Q: What chemical problem does this site on a bacterial MerR family transcriptional regulator pose for an antibody Fv?

A: The surface is mostly helical and rich in acidic side chains, interspersed with hydrophobic patches, amides and arginines. A binder has to cover the nonpolar parts without leaving buried charges unpaired. Every structure and binding outcome here comes from prediction, not measurement.

Q: These are the sequences, numbered sequentially along each chain.

Target: MTKQQHRIEITTLCRHYQVERTFFSLLSDIGLIETITIQDSLYVDETDIRLIDKIIRLHRELNINPEGIDVIINLLDRIDDLEQQLTASQNRLGLYENN

Starting Fv: VH: QVQLQESGPGLVKPSETLSLTCTVSGGSIIEPGISWGWIRQPPGKGLEWIGSINYTGNPVYNPSLKSRVTISVDTSKNQFSLKMNSMTAADTAVYYCAREDRIFFGVPFLRRQDFVGYWGQGTLVTVSS VL: QSALTQPPSVSGAPGQRVAISCTGSSAYKLRYSAIHWYQQLPRTAPKLLIYGDTLRNSGVPDRFSGSQSGTSASLVITGLQPEDEADYFCQSYKSRKKRQVFGTGTKVTVL

Predicted starting complex, target first:
């Protein structure tokens, strides 16, 4: 990386959120987060912290396992995509019906 | 049939900014579920994704290039653009614009899986004194 | 960031079967990703062959097929033809990061 370091070590997150490294390994394995190995240590990009915080809250406050959290996040992405499609369709109807 | 055509200079001096435009014909740039991308290929080498943007103007960039890349849309001209600052000889490549189509794919549950449905012809950009 | 690794080249005689692998790494696993494939004929832009692991793009002959096992993906060309001589690239998408990731590329030579 040639950029400013904007990464957080997994061990720091484990201490902060009080979870085991295996929790983050599972999130990485299912593709929910991305980890980077630097000199035998695992890191996440700091821009992922909002997502990680949401994942932890779903896990702890709603007792949802990581596989279920993955489903939720992907469904939210699908909803966003459908909302974009709906808005575009409504705009095209407006173009068709105006004038 | 959707068609994409790159335009811009073929020669850029070191340290200067590359500016390319992609004109979309046969379809609208404001189509939902579509992203518009830039991909480059150094001579004799592989493909490198530079970044993508949707019609609402929300770009995403390759982290290795993010500090010097800007992608934008001009919906009134049905075009999108690439600016890349601080060009060096290593940036000499064919630059492609692209339409990125979307599917939702996966087990146990669906994930967004974008792919390049349509490619421009490519334009060679040489960085030379 | 993490590369998708392909063999640099494969070859086969006309009519033969060739397979091109696309392998992730410990940092980039394929289990929850679709793999897409592109053909790039000499001095031309790439074009889409296969998307979603197995789905052929419009106009692509059925002698091209794709598959994925979670640790690697494969593009298979049966009945190899001289016009199949090209570079082939796999590509995945990091859905959380909205990033395209291309494989290293494979040159197919028809003997």
């Amino acid at each position: 990386m040639t950029k400013q370091q904007h990464r957080i070590e997994i061990t720091t997150l484990c201490r902060h959120y009080q979870v085991e490294r295996t929790f983050f390994s599972l999130l990485s394995d299912i593709g929910l987060i991305e980890t980077i190995t630097i000199q035998d240590s695992l890191y996440v990009d700091e821009t992922d912290i909002r997502l990680i915080d949401k994942i932890i809250r779903l896990h702890r406050e709603l007792n949802i396992n990581p596989e279920g959290i993955d489903v939720i996040i992907n469904l939210l992405d699908r909803i966003d995509d459908l909302e974009q499609q709906l808005t575009a369709s409504q705009n095209r109807l407006g173009l068709y019906e105006n004038n | 049939q959707v068609q994409l055509q790159e335009s811009g200079p073929g020669l850029v001096k070191p340290s200067e900014t590359l500016s390319l435009t992609c004109t979309v014909s046969g379809g609208s740039i404001i189509e939902p579920g579509i992203s518009w991308g830039w991909i480059r290929q150094p001579p004799g080498k592989g493909l490198e994704w530079i970044g993508s943007i949707n019609y609402t103007g929300n770009p995403v960039y390759n982290p290795s290039l993010k500090s010097r890349v800007t992608i934008s849309v001009d919906t009134s001209k049905n075009q999108f653009s690439l600016k890349m600052n601080s060009m060096t000889a290593a940036d000499t490549a064919v630059y492609y614009c692209a339409r990125e189509d979307r599917i939702f794919f996966g087990v146990p549950f669906l994930r967004r899986q974008d792919f390049v449905g349509y490619w421009g012809q490519g334009t060679l950009v040489t960085v030379s004194s | 960031q993490s590369a998708l690794t392909q063999p640099p080249s494969v070859s086969g005689a006309p009519g033969q079967r060739v397979a091109i692998s696309c392998t992730g790494s410990s940092a980039y696993k394929l289990r929850y990703s679709a793999i897409h494939w592109y053909q790039q004929l000499p001095r031309t832009a790439p074009k889409l062959l296969i998307y979603g692991d197995t789905l052929r793009n419009s106009g692509v002959p059925d002698r091209f097929s794709g598959s994925q096992s979670g640790t690697s993906a494969s593009l298979v060309i049966t009945g190899l033809q001289p016009e199949d001589e090209a570079d082939y690239f796999c590509q995945s998408y990091k859905s959380r990061k909205k990033r395209q990731v291309f494989g290293t590329g494979t040159k197919v030579t028809v003997l």

How does the first mutant, heavy F104K in CDR-H3 with light R96K in CDR-L3, compare with this starting parent?

A: It is predicted to destabilize the complex. In the parent, heavy F104 lies against target R78 and D81, while light R96 touches target L32 and I73 and forms a salt bridge with D77. Lysine lacks both the flat ring and arginine's broad guanidinium group, but the mutant cannot be placed reliably, so its contacts are unknown.

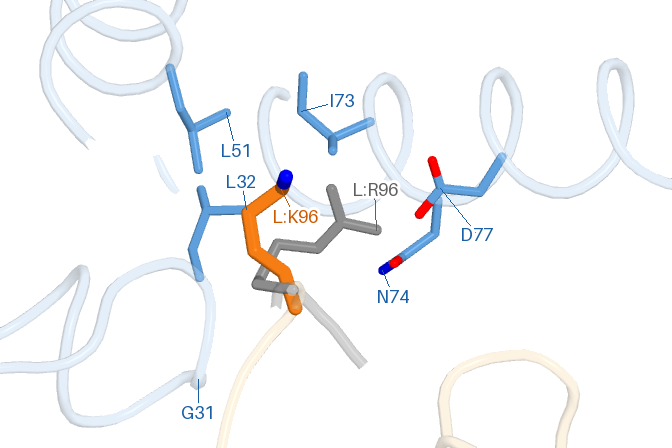
Light R96K, overlaid on the parent's pose near target L32, I73 and D77, with the old side chain gray, the new one orange and the target blue. Dashes in these pictures mark polar contacts in a single prediction; the description keeps to bonds found in a majority of the models.

Q: What about heavy Y55F/F105W, in CDR-H2 and CDR-H3?

A: This pair is predicted to stabilize the complex and becomes the parent. Heavy Y55 only grazes target Q84, whereas F55 rests against Q84, Q85 and A88. Shedding the hydroxyl may let the ring settle onto the helix. Neither residue at heavy 105 makes a steady contact, though an indirect contribution remains possible. Light R96 loses target I73.

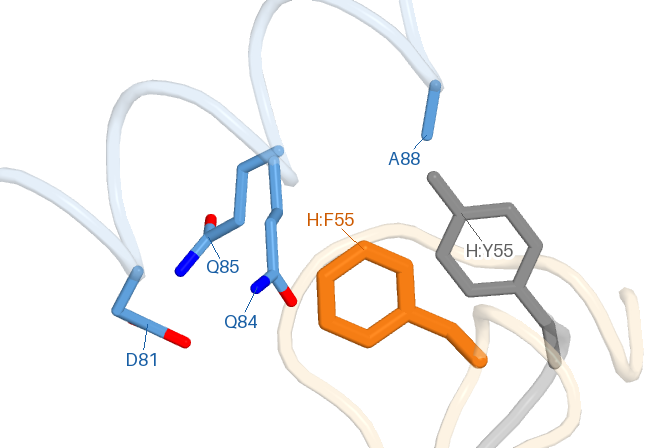
Heavy Y55F beside target Q84, Q85 and A88.

Q: And heavy I30F/R102W, in CDR-H1 and CDR-H3?

A: The complex is predicted to be destabilized. Heavy R102 forms a salt bridge with target D81, which neutral tryptophan cannot replace; it just brushes R78. Heavy F30 meets target A88 where I30 meets R92, while heavy P32 loses A88 and F55 loses Q84. The missing charge pair is a plausible cause, as is the disturbed packing.

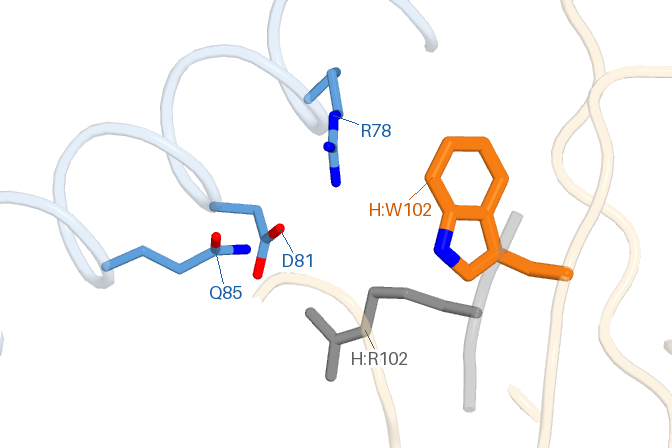
Heavy R102W near target R78 and D81.

Q: How does heavy S28R/P32E/F104L fare?

A: It is predicted to destabilize the complex. Heavy P32 fits against target Q85, A88 and R92, but glutamate keeps only Q85. Heavy L104 retains target R78 without D81, and heavy R28 loses serine's faint touch on R92. Heavy R111 also loses its hydrogen bond to the target I30 backbone. New contacts, including a salt bridge from heavy R112 to target D81, apparently do not compensate.

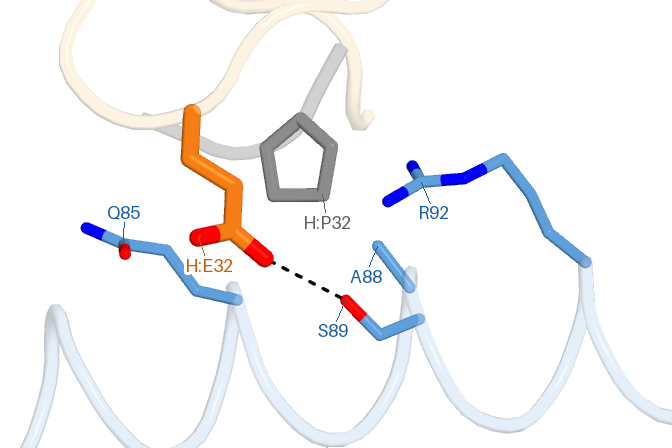
Heavy P32E beside target Q85, A88 and R92.

Q: What happens with heavy F104Y and light K94D?

A: Together they are predicted to destabilize the complex. Heavy Y104 stays against target R78 and hydrogen-bonds to D81. Light K94, however, pairs with target E34, and aspartate puts a negative charge beside that acid. Light K97 and R99 lose E34 too, so repulsion is the likelier culprit.

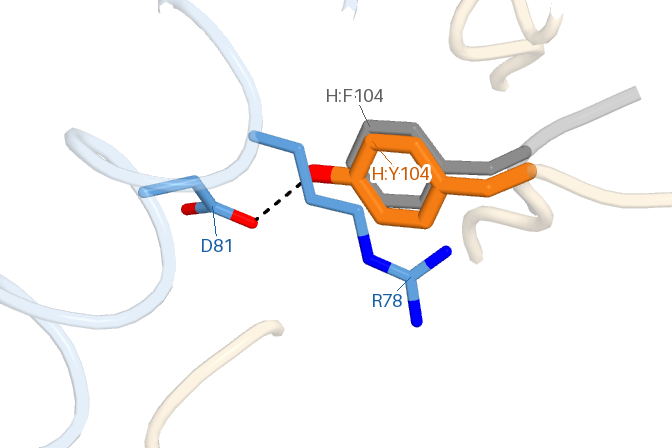
Heavy F104Y with target R78 and D81.

Q: What of heavy F55D/L110F with light Y32K, in CDR-L1?

A: This mutant is predicted to destabilize the complex greatly, and has no dependable pose. In the parent, heavy F55 covers target Q84, Q85 and A88, light Y32 covers target I30, and heavy L110 skims N74 and L75. Swapping both rings for charges probably spoils the packing, though the three effects cannot be separated.

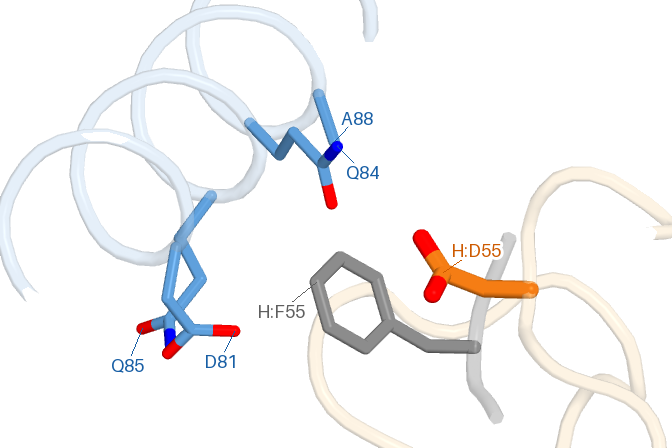
Heavy F55D near target Q84, Q85 and A88.

Q: And heavy T56E/R111M?

A: The pair is predicted to destabilize the complex severely. Heavy T56 has little contact with target Q84, but heavy R111 bridges to target D70 and hydrogen-bonds to the target I30 backbone. Methionine can do neither, and glutamate adds negative charge near an acidic target. Either could matter, since the mutant's placement is unresolved.

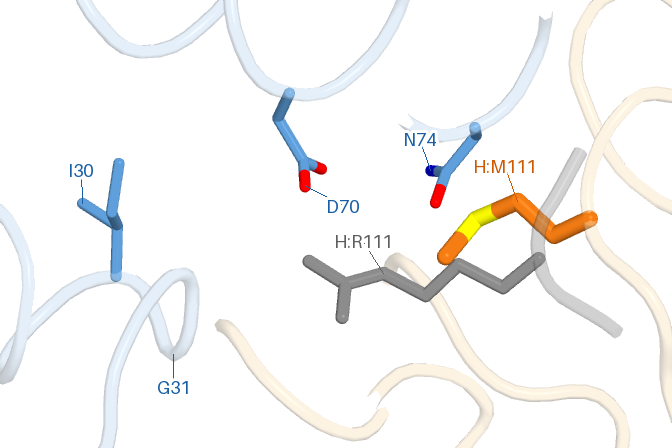
Heavy R111M near target I30 and D70.

Q: How about heavy N54Y/F109T with light K97T?

A: These are predicted to destabilize the complex. In the parent, heavy N54 grazes target Q84, and heavy F109 touches target V71 while its backbone hydrogen-bonds to N74. Light K97 lies along target E34 and pairs with D48. The threonines remove a ring and a charge, but no trustworthy pose shows the consequences.

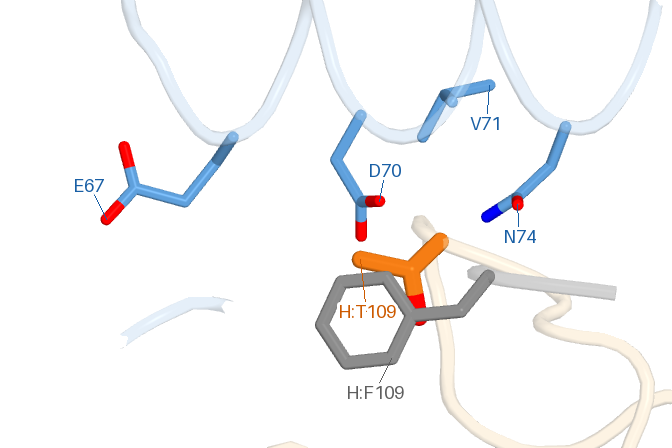
Heavy F109T among target E67, D70, V71 and N74.

Q: What do the hydrophobic replacements heavy F55L/F109V do?

A: They are predicted to destabilize the complex, and the binding geometry is uncertain. The parent's rings cover target Q84, Q85 and A88 from heavy 55, and V71 from heavy 109. Hydrophobicity alone seems insufficient at one or both positions, perhaps because smaller, branched side chains cover less surface.

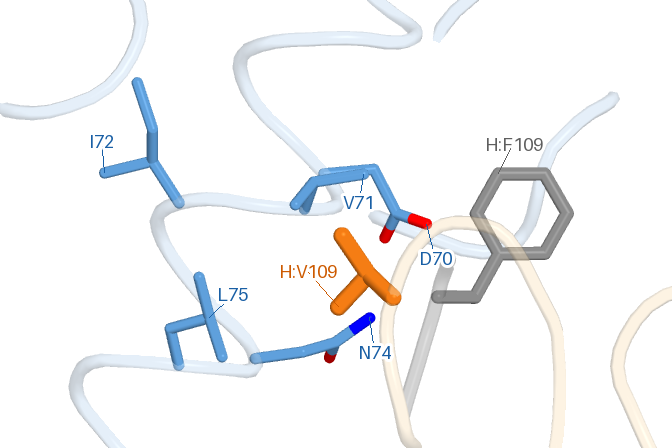
Heavy F109V, overlaid on the parent's pose near target V71 and N74.

Q: And heavy T56S/F104L?

A: Predicted stability is essentially unchanged, and the parent stays. Heavy S56 brushes target Q84 as threonine does. Heavy L104 keeps target R78 but gives up D81, and light R96 loses a hydrogen bond to target N74. A ring at heavy 104 therefore seems dispensable in this setting.

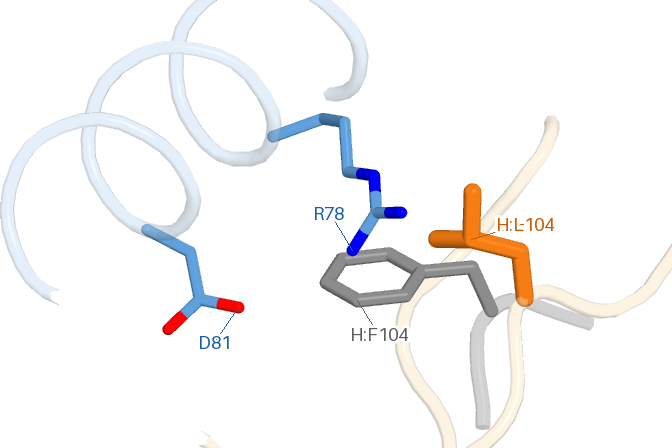
Heavy F104L with target R78 and D81.

Q: What about heavy G33N/F104Y with light L30I?

A: The complex is predicted to be about as stable as before, so none is kept. Heavy N33 reaches target D81 and Q85, where glycine scarcely meets Q85. Heavy Y104 preserves the ring's contacts and adds a hydrogen bond to target D81. Heavy F55 loses target Q85 and A88, which may cancel those gains. Light 30 has no steady contact either way.

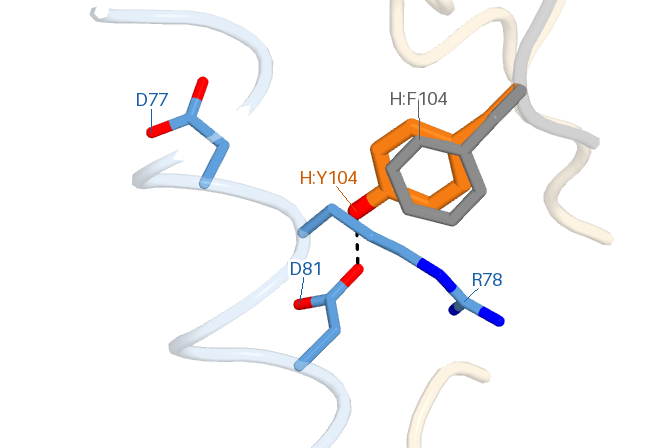
Heavy F104Y near target D77, R78 and D81.

Q: How does heavy E31K/F104M compare?

A: It is predicted to destabilize the complex. Heavy E31 lightly touches target R92; lysine, which shares R92's charge, makes no steady contact. Heavy M104 holds only target R78. Heavy T56 gains target A88, but heavy P32 loses Q85 and A88, and F55 loses Q84. Because leucine at 104 can be tolerated with the same reduced contact, the charge reversal is a reasonable suspect.

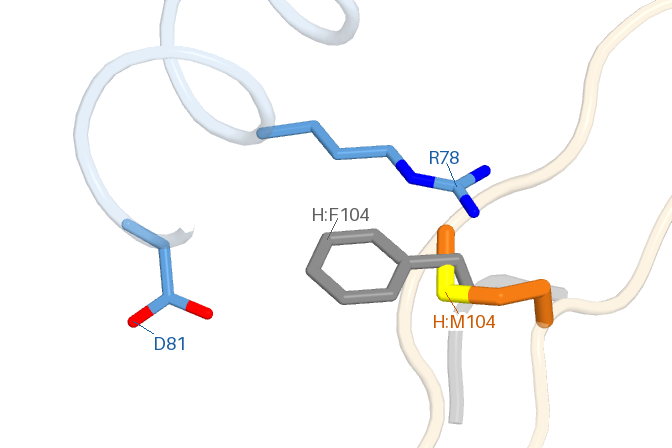
Heavy F104M with target R78 and D81.

Q: What is the result for heavy I30S/F104Y?

A: This mutant is predicted to stabilize the complex and takes over as parent. Heavy Y104 lies against target R78 and hydrogen-bonds to D81, a good partner for a hydroxyl. Heavy S30 has less contact with target R92 than isoleucine, and light R96 loses its bond to target N74. Tyrosine makes the same bond in mutants that bring no gain, so the contacts do not fully explain this result.

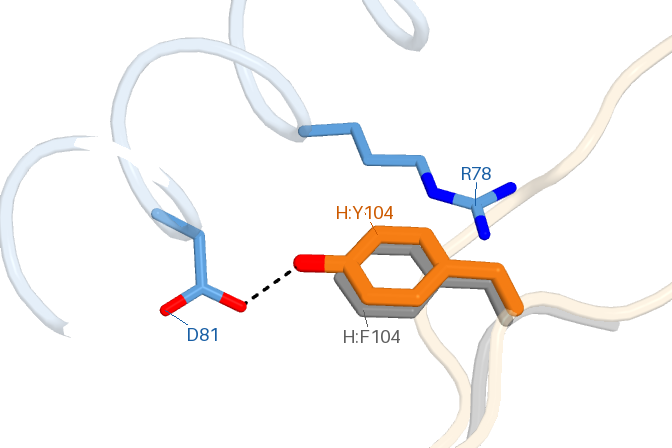
Heavy F104Y beside target R78 and D81.

Q: And heavy Y104I with light Y32W?

A: They are predicted to destabilize the complex sharply, leaving no credible pose. Isoleucine cannot reproduce heavy Y104's hydrogen bond to target D81, and may fit R78 differently. Tryptophan may be too bulky where light Y32 meets target I30. Both explanations remain conjecture.

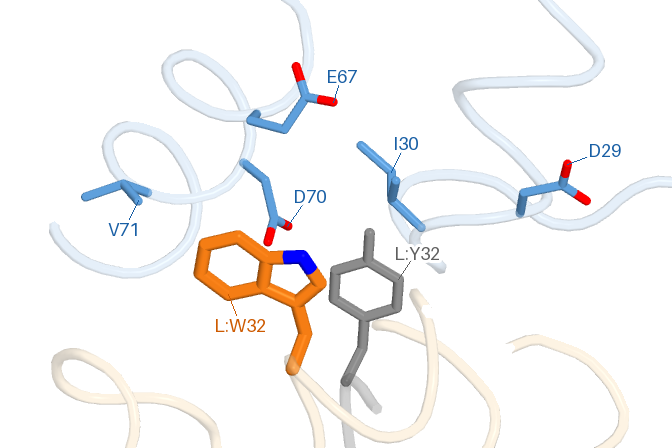
Light Y32W near target D29, I30 and E67.

Q: What about heavy I29V/V107P/L110F?

A: The trio is predicted to stabilize the complex and becomes the parent. Heavy L110 only skims target N74, L75 and R78, whereas F110 sits against hydrophobic L75. Heavy 29 and 107 make no steady contacts before or after, though proline may stiffen CDR-H3. Heavy P32 gains target S89, heavy R111 gains N74, and light Y32 hydrogen-bonds to E67, while heavy P108 loses V71. The credit belongs to the combination.

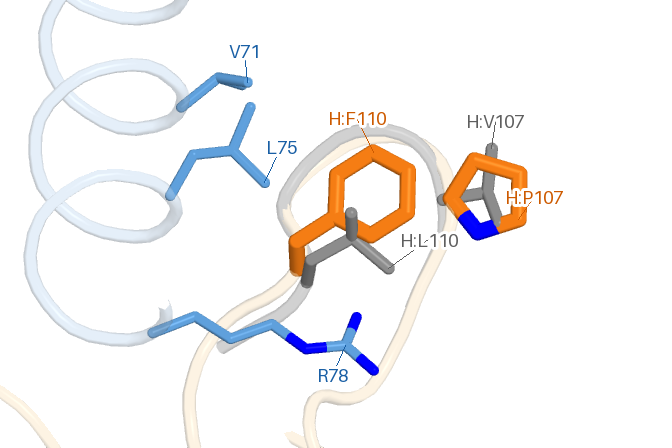
Heavy L110F and V107P near target V71, L75 and R78.

Q: How does heavy E31S/G33N/F109T fare?

A: It is predicted to destabilize the complex. Heavy T109 keeps the backbone hydrogen bond to target N74 but loses the ring's contact, which in this parent is with E67. Heavy S31 loses glutamate's light touch on target R92. Heavy N33 improves on glycine's contacts, meeting target Q85 and bonding to the D81 backbone, and heavy Y104 gains D77. Yet heavy P32 loses target S89 and R92, and F55 loses Q85, so lost packing may outweigh the new bonds.

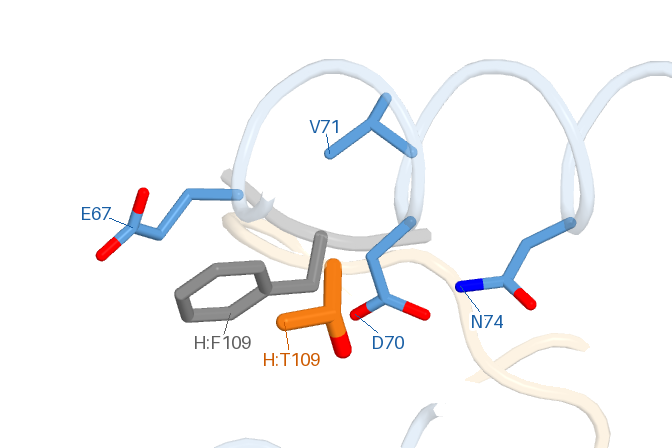
Heavy F109T near target E67, V71 and N74.

Q: Which design is best overall?

A: The one carrying heavy I29V/I30S/Y55F/F104Y/F105W/V107P/L110F, with the light chain unchanged. It is predicted to stabilize the complex greatly relative to the start, with moderate confidence in the modelled interface.

Final Fv: VH: QVQLQESGPGLVKPSETLSLTCTVSGGSVSEPGISWGWIRQPPGKGLEWIGSINFTGNPVYNPSLKSRVTISVDTSKNQFSLKMNSMTAADTAVYYCAREDRIYWGPPFFRRQDFVGYWGQGTLVTVSS VL: QSALTQPPSVSGAPGQRVAISCTGSSAYKLRYSAIHWYQQLPRTAPKLLIYGDTLRNSGVPDRFSGSQSGTSASLVITGLQPEDEADYFCQSYKSRKKRQVFGTGTKVTVL

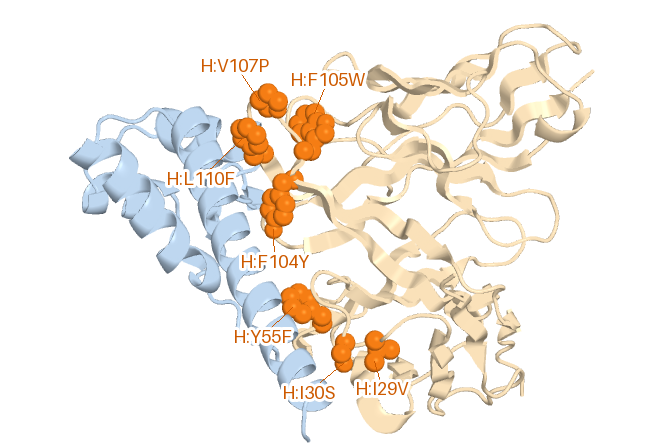
The whole final complex, with the target pale blue, the binder pale orange and side chains that differ from the start as orange spheres.

Q: What does this target want from a binder?

A: The predictions favor positive side chains facing its acids: heavy R102 at target D81, heavy R111 at D70, light R31 at E67, light R96 at D77, light K97 at D48 and light R99 at E34.

They also favor rings along the helices. Heavy P32 and F55 cover the stretch around target Q85 and A88, heavy F109 meets E67, heavy F110 covers L75, and light Y32 covers target I30 while bonding to E67. Heavy 104, facing target R78 and D81, is more flexible: the best design has tyrosine, but phenylalanine or leucine can serve.

The predictions argue against placing an acid beside target E34, removing the paired positive charges, or replacing the rings at heavy 55 and 109 with small or charged side chains. Extra contacts seem to offer little when neighbouring packing is lost. Since every mutant combines replacements, these preferences are inferences about individual positions.